# Mutating an antibody Fv against a HET-domain-containing protein

The target is a HET-domain-containing protein from Helotiales, possibly a single domain of it.

Target sequence: MRLLQYNNDGELSLTKDFIGDEIPKYTVLSHTWGADTEEVTYRDLINSTGKSKVGYEKIRFCGGQARRDDLHNFWVDTCCINKSSDRELSEAINSMFRWYRKAAKCYVYLTDVSTNDQIDLSLQPWEAAFGNSRWFTRGWTLQELIAPLSVEFFYSNGNRLGDKKSLEGQLHKITGIPVSALQSSPLSEFSFDERIS

Starting Fv, with each chain numbered sequentially: VH: EVQLVESGGGLVQPGGSLRLSCAASGFNFFLYPMSWVRQAPGKGLEWVANIHGIVSVTYYLDSLKGRFTISRDNAKNSLYLQMNSLRAEDTAVYYCARRLPMQSDALDPWGQGTLVTVSS VL: DIQMTQSPSSLSASVGDRVTITCRASQGISSDLAWYQQKPGKAPKLLLYAADGLQSGVPSRFSGSGSGTDFTLTISSLQPEDFATYYCQQDYGLPWTFGQGTKVEIK

The two are predicted to dock like this:
């Protein structure tokens, strides 16, 4: 598992590939992918390119929020995986549920949900915008909701919207996931992977 | 080798029911969101339903809600589509398809399809 | 719902020709577009994802471009096995929708 960190100069860098118990404490970003050419890649990071890509703002958000939570390592699927290696990609896909589960925190960055700082009675509540987010329809994001114990949701401006516990009712209404599955330890759901591997 | 094999299609009368099955192999089925897509004879492709991997979270084409139910059995590596109150307009080849991981929600691979004919 | 409009609906071409198919979305869909090939009696096959991402095992004569509302599939040199129907699909928002298809026939 390869992670991201900022060094003392503020430069973004990739760690070595950590194995097993040597993996340090980390946060994970959960996000919808934009255009393929606008996501920051593994090659962008090793070549020190990609800062002008739209997708860089998601990485800046994740690193900034990790720092506010006194966490120094974070993981982003678009750039922590070398997707040009079929072996590395396959291993990552098979491991991602466990990597989200073991994260200290999961940050959900909702690029399509804006903060409503003005009170206008003619406006839709933030609840409608939240429920209509593309994040809920993407195939892999709901396992990113279930696997981590700590899941925090953020508006497009980086302000905190809530978390898995405080939004439990809204999450059930939007997704149909039973409240027991949102609250429960995922150990019973993971036994298939552990027995198969 | 990733494979998807549909079964359960056939001839059924209007108002009848069918249950389609899709057997998956060659990948960790549990991890992958799955879809049903249909194609009426001589027509284009129409998305029917989605189901997420780890939990049975489902989405449907609005016109099919209440009649069709997508489900999965991860222990059996199987995807299902229960179709009730069938109408002539539901006549189509039904494909199961796997959604790509992470990069997009594009569909790869597809099964070979199973024909459903709703006719008196 | 996001409507996907393909052009042309059909075309005739010879082996070796450059073929271009366009797909227009009724609203911006970023790059959330896939292209599929379907031969008679067969399942669709994914060619391209995310507008320009070539699927594994797909020949390099297939390429995609575009973002926002206007997208293009290009076959640089048509081969005999490329005579098929081609569909675009948006995966930006539910319900996912497909173009009506473009049939590529031998001249």
């Amino acid at each position: 598992m390869r992670l991201l960190q900022y060094n003392n100069d503020g430069e973004l860098s990739l760690t070595k590939d950590f194995i097993g118990d040597e993996i340090p404490k980390y946060t994970v970003l959960s996000h919808t992918w934009g255009a393929d050419t606008e996501e920051v890649t593994y090659r962008d990071l090793i070549n020190s390119t990609g800062k002008s890509k739209v997708g860089y703002e998601k990485i800046r958000f994740c690193g900034g929020q990790a720092r506010r939570d006194d966490l120094h390592n974070f993981w982003v699927d678009t750039c922590c995986i070398n997707k040009s290696s079929d072996r590395e990609l396959s291993e990552a896909i098979n491991s991602m549920f466990r990597w989200y589960r073991k994260a200290a925190k999961c940050y959900v960055y909702l690029t399509d949900v804006s903060t409503n700082d003005q009170i206008d009675l003619s406006l839709q509540p933030w609840e409608a915008a939240f429920g209509n987010s593309r994040w809920f329809t993407r195939g892999w994001t709901l396992q990113e909701l279930i696997a981590p114990l700590s899941v925090e949701f953020f508006y497009s401006n980086g302000n905190r919207l809530g978390d898995k516990k405080s939004l439990e009712g809204q999450l059930h209404k939007i997704t149909g996931i039973p409240v027991s599955a949102l609250q429960s330890s995922p150990l019973s759901e993971f036994s298939f992977d552990e027995r198969i591997s | 080798e990733v494979q998807l094999v549909e079964s359960g299609g056939g001839l059924v009368q209007p108002g009848g029911s069918l249950r389609l099955s899709c057997a998956a192999s060659g990948f960790n089925f549990f991890l992958y969101p799955m879809s049903w897509v249909r194609q009426a004879p001589g027509k284009g492709l129409e998305w029917v339903a989605n189901i997420h991997g780890i939990v049975s979270v489902t989405y449907y084409l609005d016109s099919l809600k209440g009649r069709f139910t997508i489900s999965r059995d991860n222990a059996k590596n199987s995807l299902y589509l229960q179709m009730n109150s069938l109408r002539a307009e539901d006549t189509a080849v039904y494909y199961c398809a796997r959604r790509l991981p992470m990069q997009s929600d594009a569909l790869d691979p597809w099964g070979q399809g199973t024909l459903v004919t709703v006719s008196s | 719902d996001i409507q996907m409009t393909q052009s042309p609906s059909s075309l005739s071409a010879s082996v070796g020709d450059r073929v271009t198919i366009t797909c227009r979305a009724s609203q911006g869909i970023s790059s959330d577009l896939a292209w599929y090939q379907q031969k008679p009696g067969k399942a669709p096959k994914l060619l391209l994802y995310a507008a320009d991402g070539l699927q594994s095992g797909v020949p390099s004569r297939f390429s995609g471009s575009g973002s926002g509302t206007d997208f293009t599939l290009t076959i640089s040199s048509l081969q005999p096995e490329d005579f098929a129907t081609y569909y675009c699909q948006q995966d930006y928002g539910l319900p996912w929708t497909f173009g009506q298809g473009t049939k590529v026939e031998i001249k």

All structures and outcomes here are computed predictions, and none has been tested experimentally.

Mutant 1. VH P33A+H52N+M102N is predicted to be deleterious relative to the starting Fv, which remains the incumbent, or best design so far. VH Met102 lies against target Trp33, Asp77, Ile81 and Met96; asparagine hydrogen-bonds to Trp33 and Asp77 but loses Ile81. VH Ala33 no longer reaches target Trp140, and VH Asn52 lacks the histidine's hydrogen bond to the target Gly139 backbone. The new polar contacts apparently do not repay these losses.

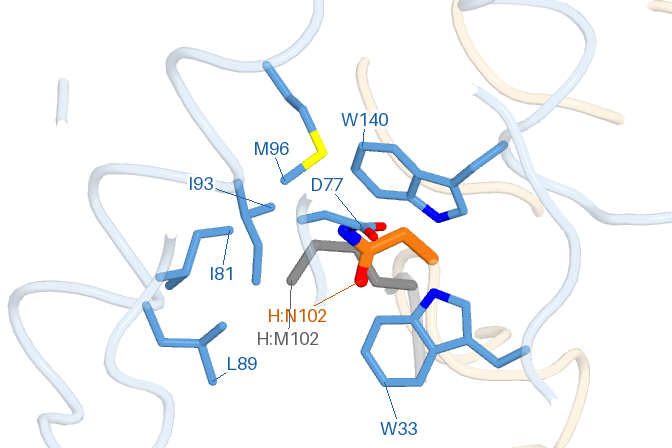
VH M102N among target Trp33, Asp77, Ile81 and Met96, with the old side chain gray, the new one orange and the target blue. Each close-up shows one of several predicted models, with close polar atoms joined by dashes; the description keeps to bonds found in a majority of the models.

Mutant 2. With VH H52K+V57W+L100K, predicted affinity decreases sharply. VH Lys52 hydrogen-bonds to the backbone of target Phe136 and Arg138, while VH Trp57, despite its size, loses valine's contact with target Ile177. VH position 100 only grazes the target with either side chain. The salt bridge from VL Asp91 to target Arg138 also disappears, perhaps disturbed by the added positive charge.

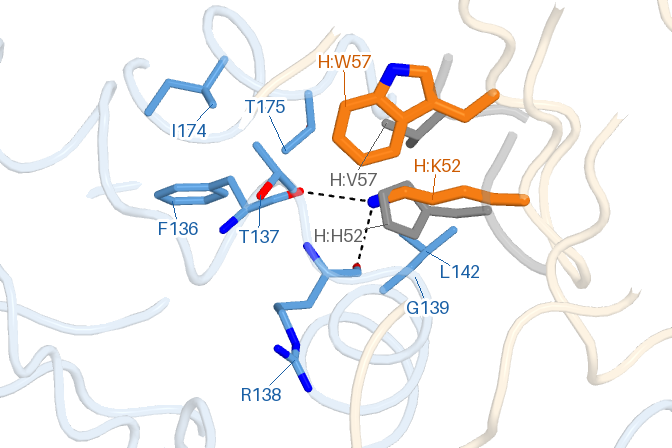
VH H52K+V57W with target Phe136, Arg138, Gly139, Leu142 and Thr175.

Mutant 3. VH Y32V+P101M+D105W ranks far worse than the incumbent. VH Met101 retains proline's contacts with target Ile93 and Trp140, but VH Val32 largely withdraws from that hydrophobic pair. VH Trp105 gives up aspartate's salt bridge to target Arg138 and its hydrogen bond to the Gly139 backbone. VH His52 and Arg99 lose their hydrogen bonds too, suggesting a wider disturbance of the fit along this stretch.

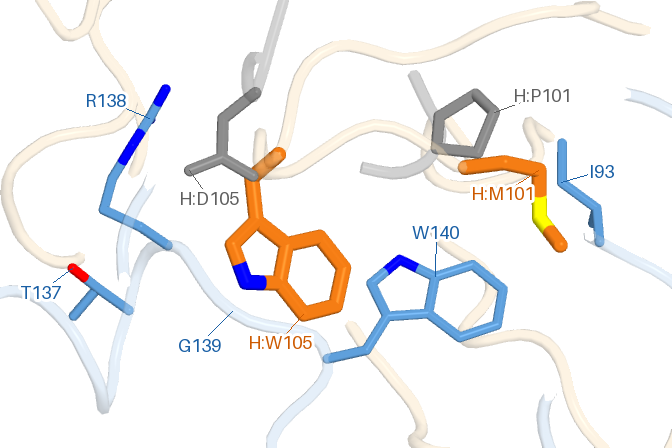
VH P101M+D105W with target Ile93, Arg138, Gly139 and Trp140.

Mutant 4. VH I54G+V57K is expected to be a much weaker binder. In CDR-H2, VH Ile54 rests on target Phe97 and Gln143, and glycine leaves that surface uncovered. VH Lys57 still touches target Leu142 and Thr175 but loses Ile177, and brings a charge to a largely nonpolar patch. Hydrogen bonds from VH Asn28 and His52 vanish as well. Reduced hydrophobic burial is a plausible cause, though neither mutation is tested alone.

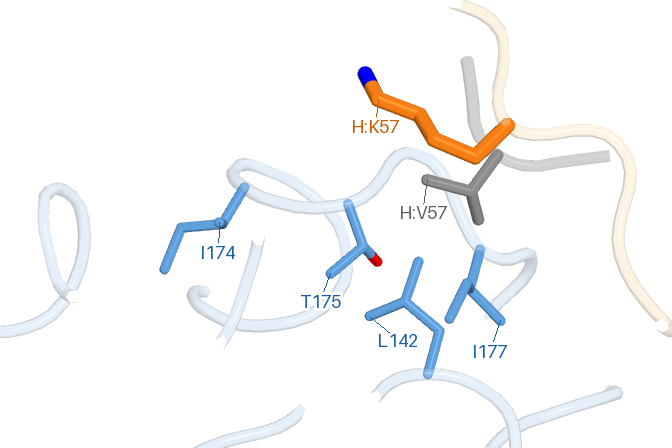
VH V57K beside target Leu142, Thr175 and Ile177.

Mutant 5. VH V57L+S104M is predicted to be neutral, so the incumbent stays. VH Leu57 also loses target Ile177 but keeps the position aliphatic. In CDR-H3, VH Met104 reaches target Trp33, whereas serine only brushed Arg138, and VH Gln103 gains hydrogen bonds to target His31 and Arg138. These gains may offset the losses, which include the hydrogen bond from VH Asn28 to target Asn94.

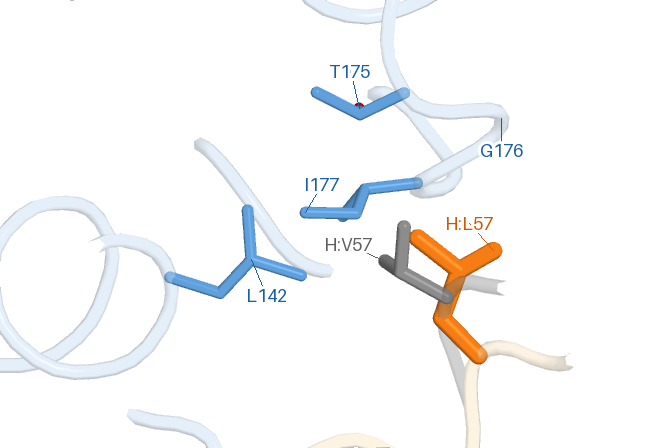
VH V57L beside target Leu142, Thr175, Gly176 and Ile177.

Mutant 6. VH L31E + VL D32E+Y92L is predicted to impair binding severely. In the incumbent, the VH Leu31 backbone hydrogen-bonds to target Gln143, VL Asp32 forms salt bridges with target Arg134 and Arg138, and VL Tyr92 leans on Arg134. The mutant cannot be placed reliably, so its contacts are unknown. A charge near target Phe97 and Trp140, a longer acid at the arginines, or the missing aromatic ring could each contribute.

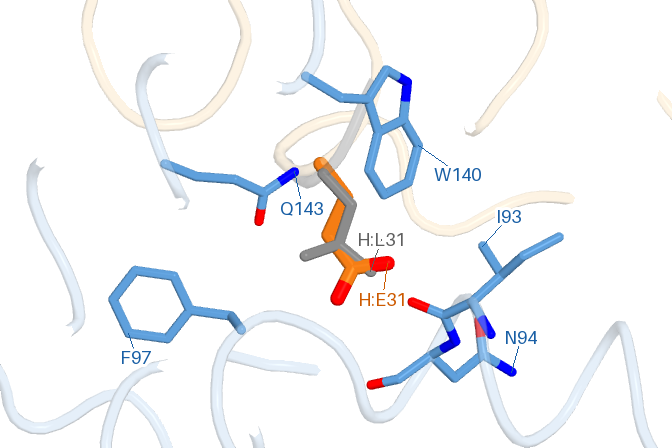
VH L31E with target Asn94, Phe97, Trp140 and Gln143.

Mutant 7. VH F30R+Y32R+Y59T leaves predicted affinity essentially unchanged and is not kept. VH Phe30 had no stable contact, whereas arginine reaches target Ile196 and hydrogen-bonds to the Ser197 backbone. VH Arg32 gives up most of tyrosine's packing on target Ile93 and Trp140, and VH Thr59 drops contacts that were already faint. Either the tyrosine at VH 32 is dispensable here, or the new contacts compensate for it.

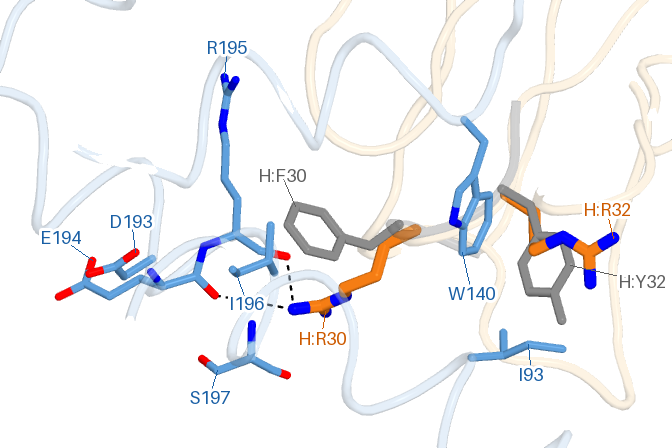
VH F30R+Y32R with target Ile93, Trp140, Ile196 and Ser197.

Mutant 8. VH R99G+S104N ranks level with the incumbent, which is retained. Glycine removes the hydrogen bond from VH Arg99 to the target Thr137 backbone, and VH Asn104, like serine, scarcely meets target Arg138. The arginine's bond therefore seems to be worth little, perhaps because its positive charge sits close to target Arg138.

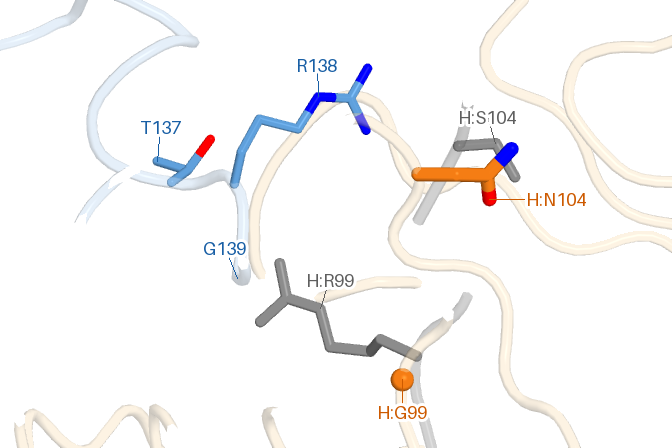
VH R99G+S104N near target Thr137, Arg138 and Gly139.

Mutant 9. VH Y32F+V57L+D105N is predicted to be neutral and is set aside. VH Phe32 preserves the packing on target Ile93 and Trp140 without a hydroxyl, and VH Leu57 moves onto target Gly176. VH Asn105 loses the salt bridge to target Arg138 but hydrogen-bonds to the backbone of Thr137 and Gly139. This suggests that a small polar side chain can serve at VH 105 without being charged.

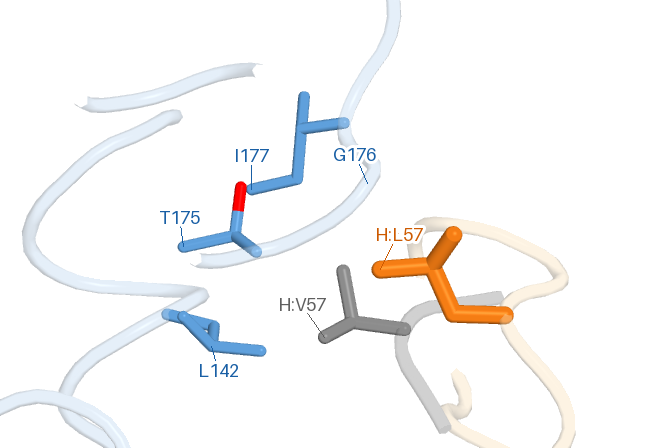
VH V57L with target Leu142, Thr175, Gly176 and Ile177.

Mutant 10. VH R99L + VL S31R is predicted to improve binding and becomes the incumbent. VL Arg31 keeps serine's contact with target Ala35 and adds a hydrogen bond to the Gly34 backbone. Its charge may also ease the repulsion between VL Asp52 and target Asp36. VH Leu99 makes no stable contact, but VH Leu31 and Met102 now meet target Trp140, and VH Tyr59 hydrogen-bonds to the target Thr175 backbone. The gain, which could come from either mutation, arrives despite losing the VH Asp105 salt bridge.

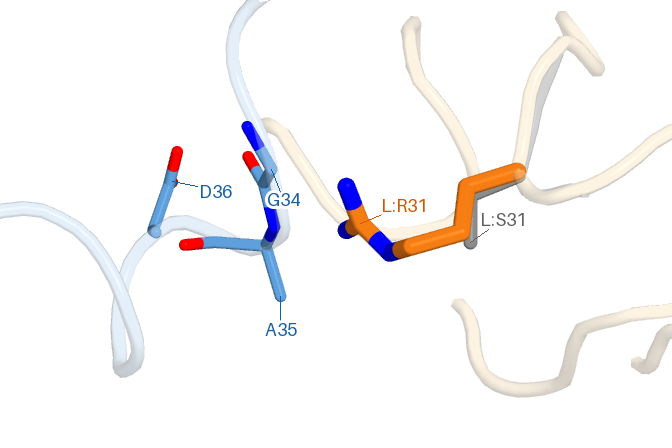
VL S31R beside target Gly34, Ala35 and Asp36, with the old binder superimposed on the new pose.

Mutant 11. Predicted affinity decreases with VH F30S+M102F. In the new incumbent, VH Phe30 lies against target Phe192 and Arg195, contacts that serine abandons. VH Phe102 gains target Leu89 but loses Asp77 and Trp140, and the whole pose shifts. A rigid ring may fit this pocket less well than flexible methionine, although the loss at VH 30 could matter just as much.

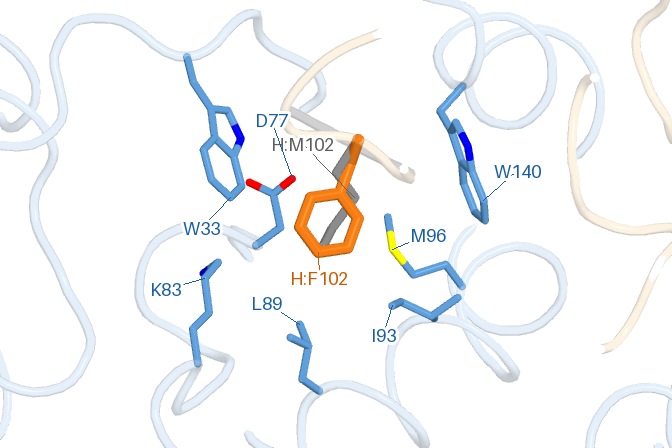
VH M102F among target Trp33, Asp77, Leu89, Ile93, Met96 and Trp140.

Mutant 12. VH L31I + VL S30G ranks worse than the incumbent. VH Ile31 keeps target Asn94 and Trp140 but exchanges Phe97 for Ile93 and Phe192, while VH Met102 loses Ile93 and Trp140. VL Gly30 removes only a glancing contact with target Arg134. Branching closer to the backbone may disturb the packing around VH 31, but with gains elsewhere, including the restored VH Asp105 salt bridge, the contacts give no clear explanation.

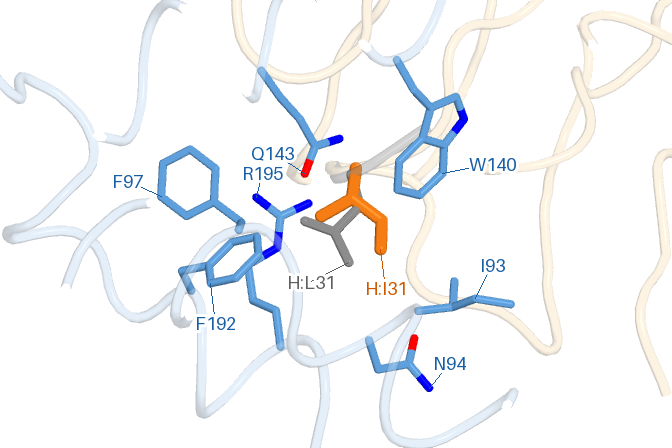
VH L31I with target Ile93, Asn94, Phe97, Trp140 and Phe192.

Mutant 13. VH N28L+H52L+S104R is predicted to be beneficial and takes over as the incumbent. VH Leu28 settles against target Asn94, which asparagine had come to touch only lightly. VH Leu52 gives up target Gly139 but keeps Leu142, a natural partner for an aliphatic side chain. VH Arg104 lies against target Trp33, whose ring could suit a long, cationic neighbour. VH Val55 also gains target Ala181, and VH Gln103 hydrogen-bonds to the target His31 backbone. Together these seem to outweigh some lost packing on target Trp140.

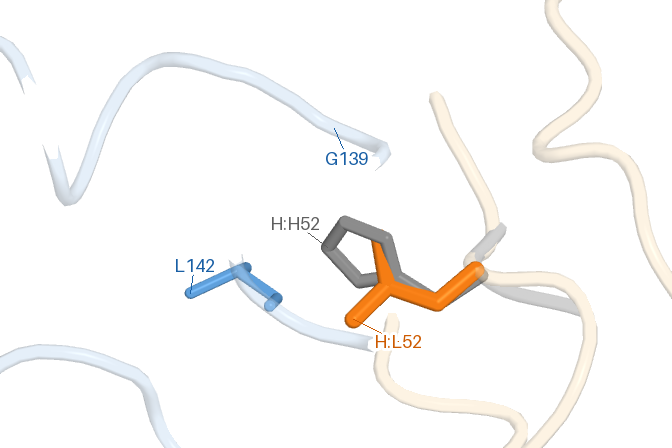
VH H52L beside target Gly139 and Leu142.

Mutant 14. VH I54T+P101W+M102S is predicted to be strongly deleterious. VH Trp101 spreads from proline's partners, target Ile93 and Trp140, onto Trp33, Lys83, Leu89 and Met96. VH Ser102 keeps only target Trp33, losing Asp77, Ile93 and Met96, while VH Thr54 stays on target Phe97 with a more polar side chain. Broad contact from tryptophan apparently cannot replace the original fit, perhaps because proline also shapes CDR-H3.

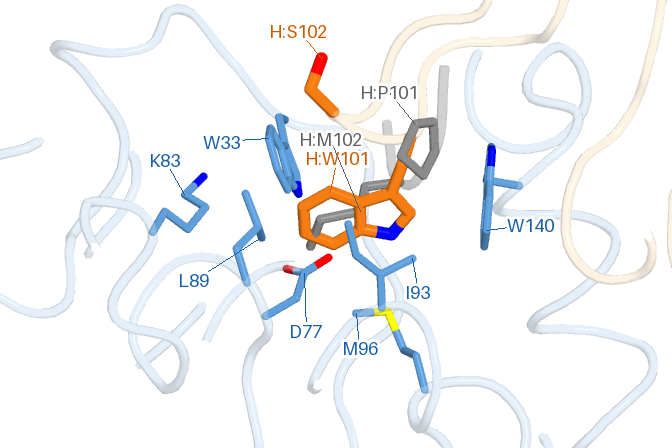
VH P101W+M102S among target Trp33, Asp77, Leu89, Ile93, Met96 and Trp140.

Mutant 15. VH Y32E+D105G is expected to be a weaker binder than the incumbent. VH Glu32 still touches target Trp140, but sets a carboxylate against the ring. VH Gly105 loses the hydrogen bond to target Gly139 and most of the contact with Arg138, and VH Pro33 also leaves Gly139. Either the unpaired charge or the missing polar contact could account for the decline.

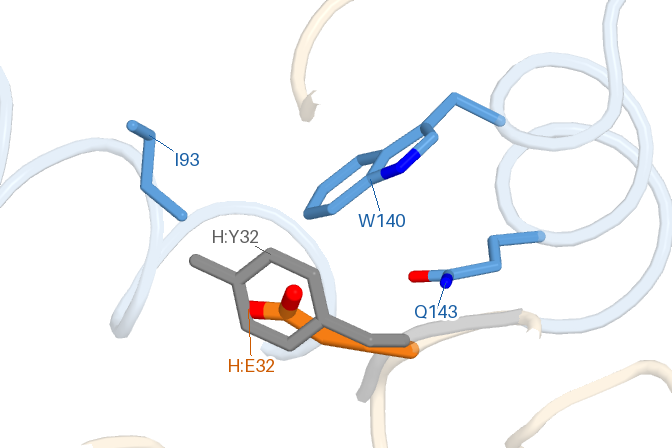
VH Y32E with target Ile93, Trp140 and Gln143.

Mutant 16. VH Y32I + VL D91N ranks far below the incumbent. VH Ile32 maintains contact with target Trp140, but VL Asn91 loses both the salt bridge and the backbone hydrogen bond to target Arg138. That salt bridge also disappeared in mutant 2, which points to the charge at VL 91 as important. Isoleucine may share the blame, since nearby VH Leu31, Pro33 and Ile54 each lose a contact.

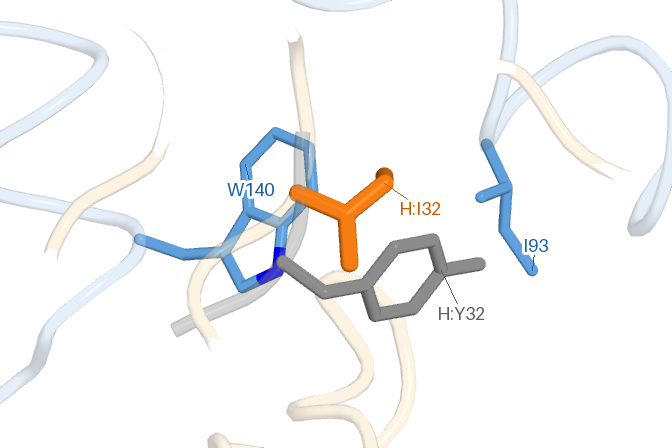
VH Y32I beside target Ile93 and Trp140.

Mutant 17. VH M102F+R104S is predicted to impair binding, leaving the incumbent in place. VH Phe102 adds target Ile81 and Leu89 but, as in mutant 11, loses Asp77. Returning VH 104 to serine removes its contact with target Trp33, and VH Pro33 slips off target Trp140. The result is consistent with a preference for both methionine and arginine, though it does not separate their effects.

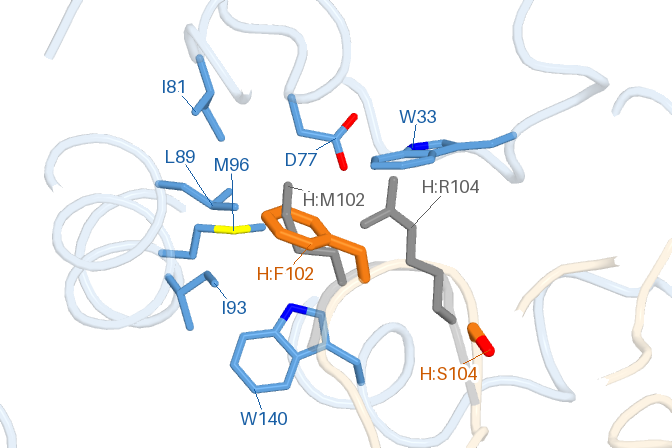
VH M102F+R104S among target Trp33, Asp77, Ile81, Leu89, Ile93 and Met96.

The best design overall is mutant 13, which carries VH N28L+H52L+R99L+S104R + VL S31R. It ranks far better than the starting Fv, and its interface is predicted with confidence.

Final sequence: VH: EVQLVESGGGLVQPGGSLRLSCAASGFLFFLYPMSWVRQAPGKGLEWVANILGIVSVTYYLDSLKGRFTISRDNAKNSLYLQMNSLRAEDTAVYYCARLLPMQRDALDPWGQGTLVTVSS VL: DIQMTQSPSSLSASVGDRVTITCRASQGISRDLAWYQQKPGKAPKLLLYAADGLQSGVPSRFSGSGSGTDFTLTISSLQPEDFATYYCQQDYGLPWTFGQGTKVEIK

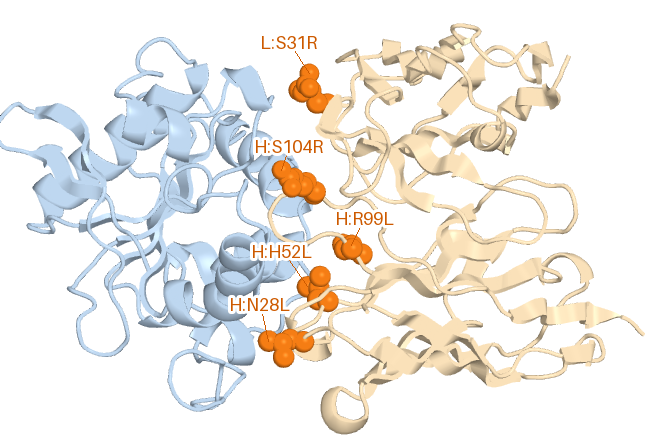
The final complex, with the target pale blue, the binder pale orange and the side chains that differ from the start as orange spheres.

The predictions favor a binder that covers this target's hydrophobic surface while pairing acids with its arginines. Because mutations came in groups, the preferences at individual positions are inferences.

Around target Trp33, Ile93, Met96 and Trp140, the favored arrangement is VH Pro33, Pro101 and Met102, with tyrosine or phenylalanine at VH 32 and a long side chain, arginine in the best design, at VH 104. Nonpolar residues suit the neighbouring surfaces: VH Leu28, Leu31 and Ile54 around target Asn94 and Phe97, VH Phe30 at target Phe190 and Phe192, and VH Leu52, Val55 and Val57 across target Leu142, Ile146 and Ile177.

On the polar side, the predictions favor keeping VL Asp32 and Asp91 at target Arg134 and Arg138, aspartate or asparagine at VH 105 for the target Gly139 backbone, and VL Arg31 near target Ala35 and Asp36. Arginine at VH 99 appears unnecessary.

The changes to avoid are those seen only in lower-ranking mutants: replacing VH Met102, shrinking VH Ile54, putting lysine at VH 52 or 57 or glutamate at VH 31 or 32, removing the polar side chain at VH 105, and neutralizing VL Asp91.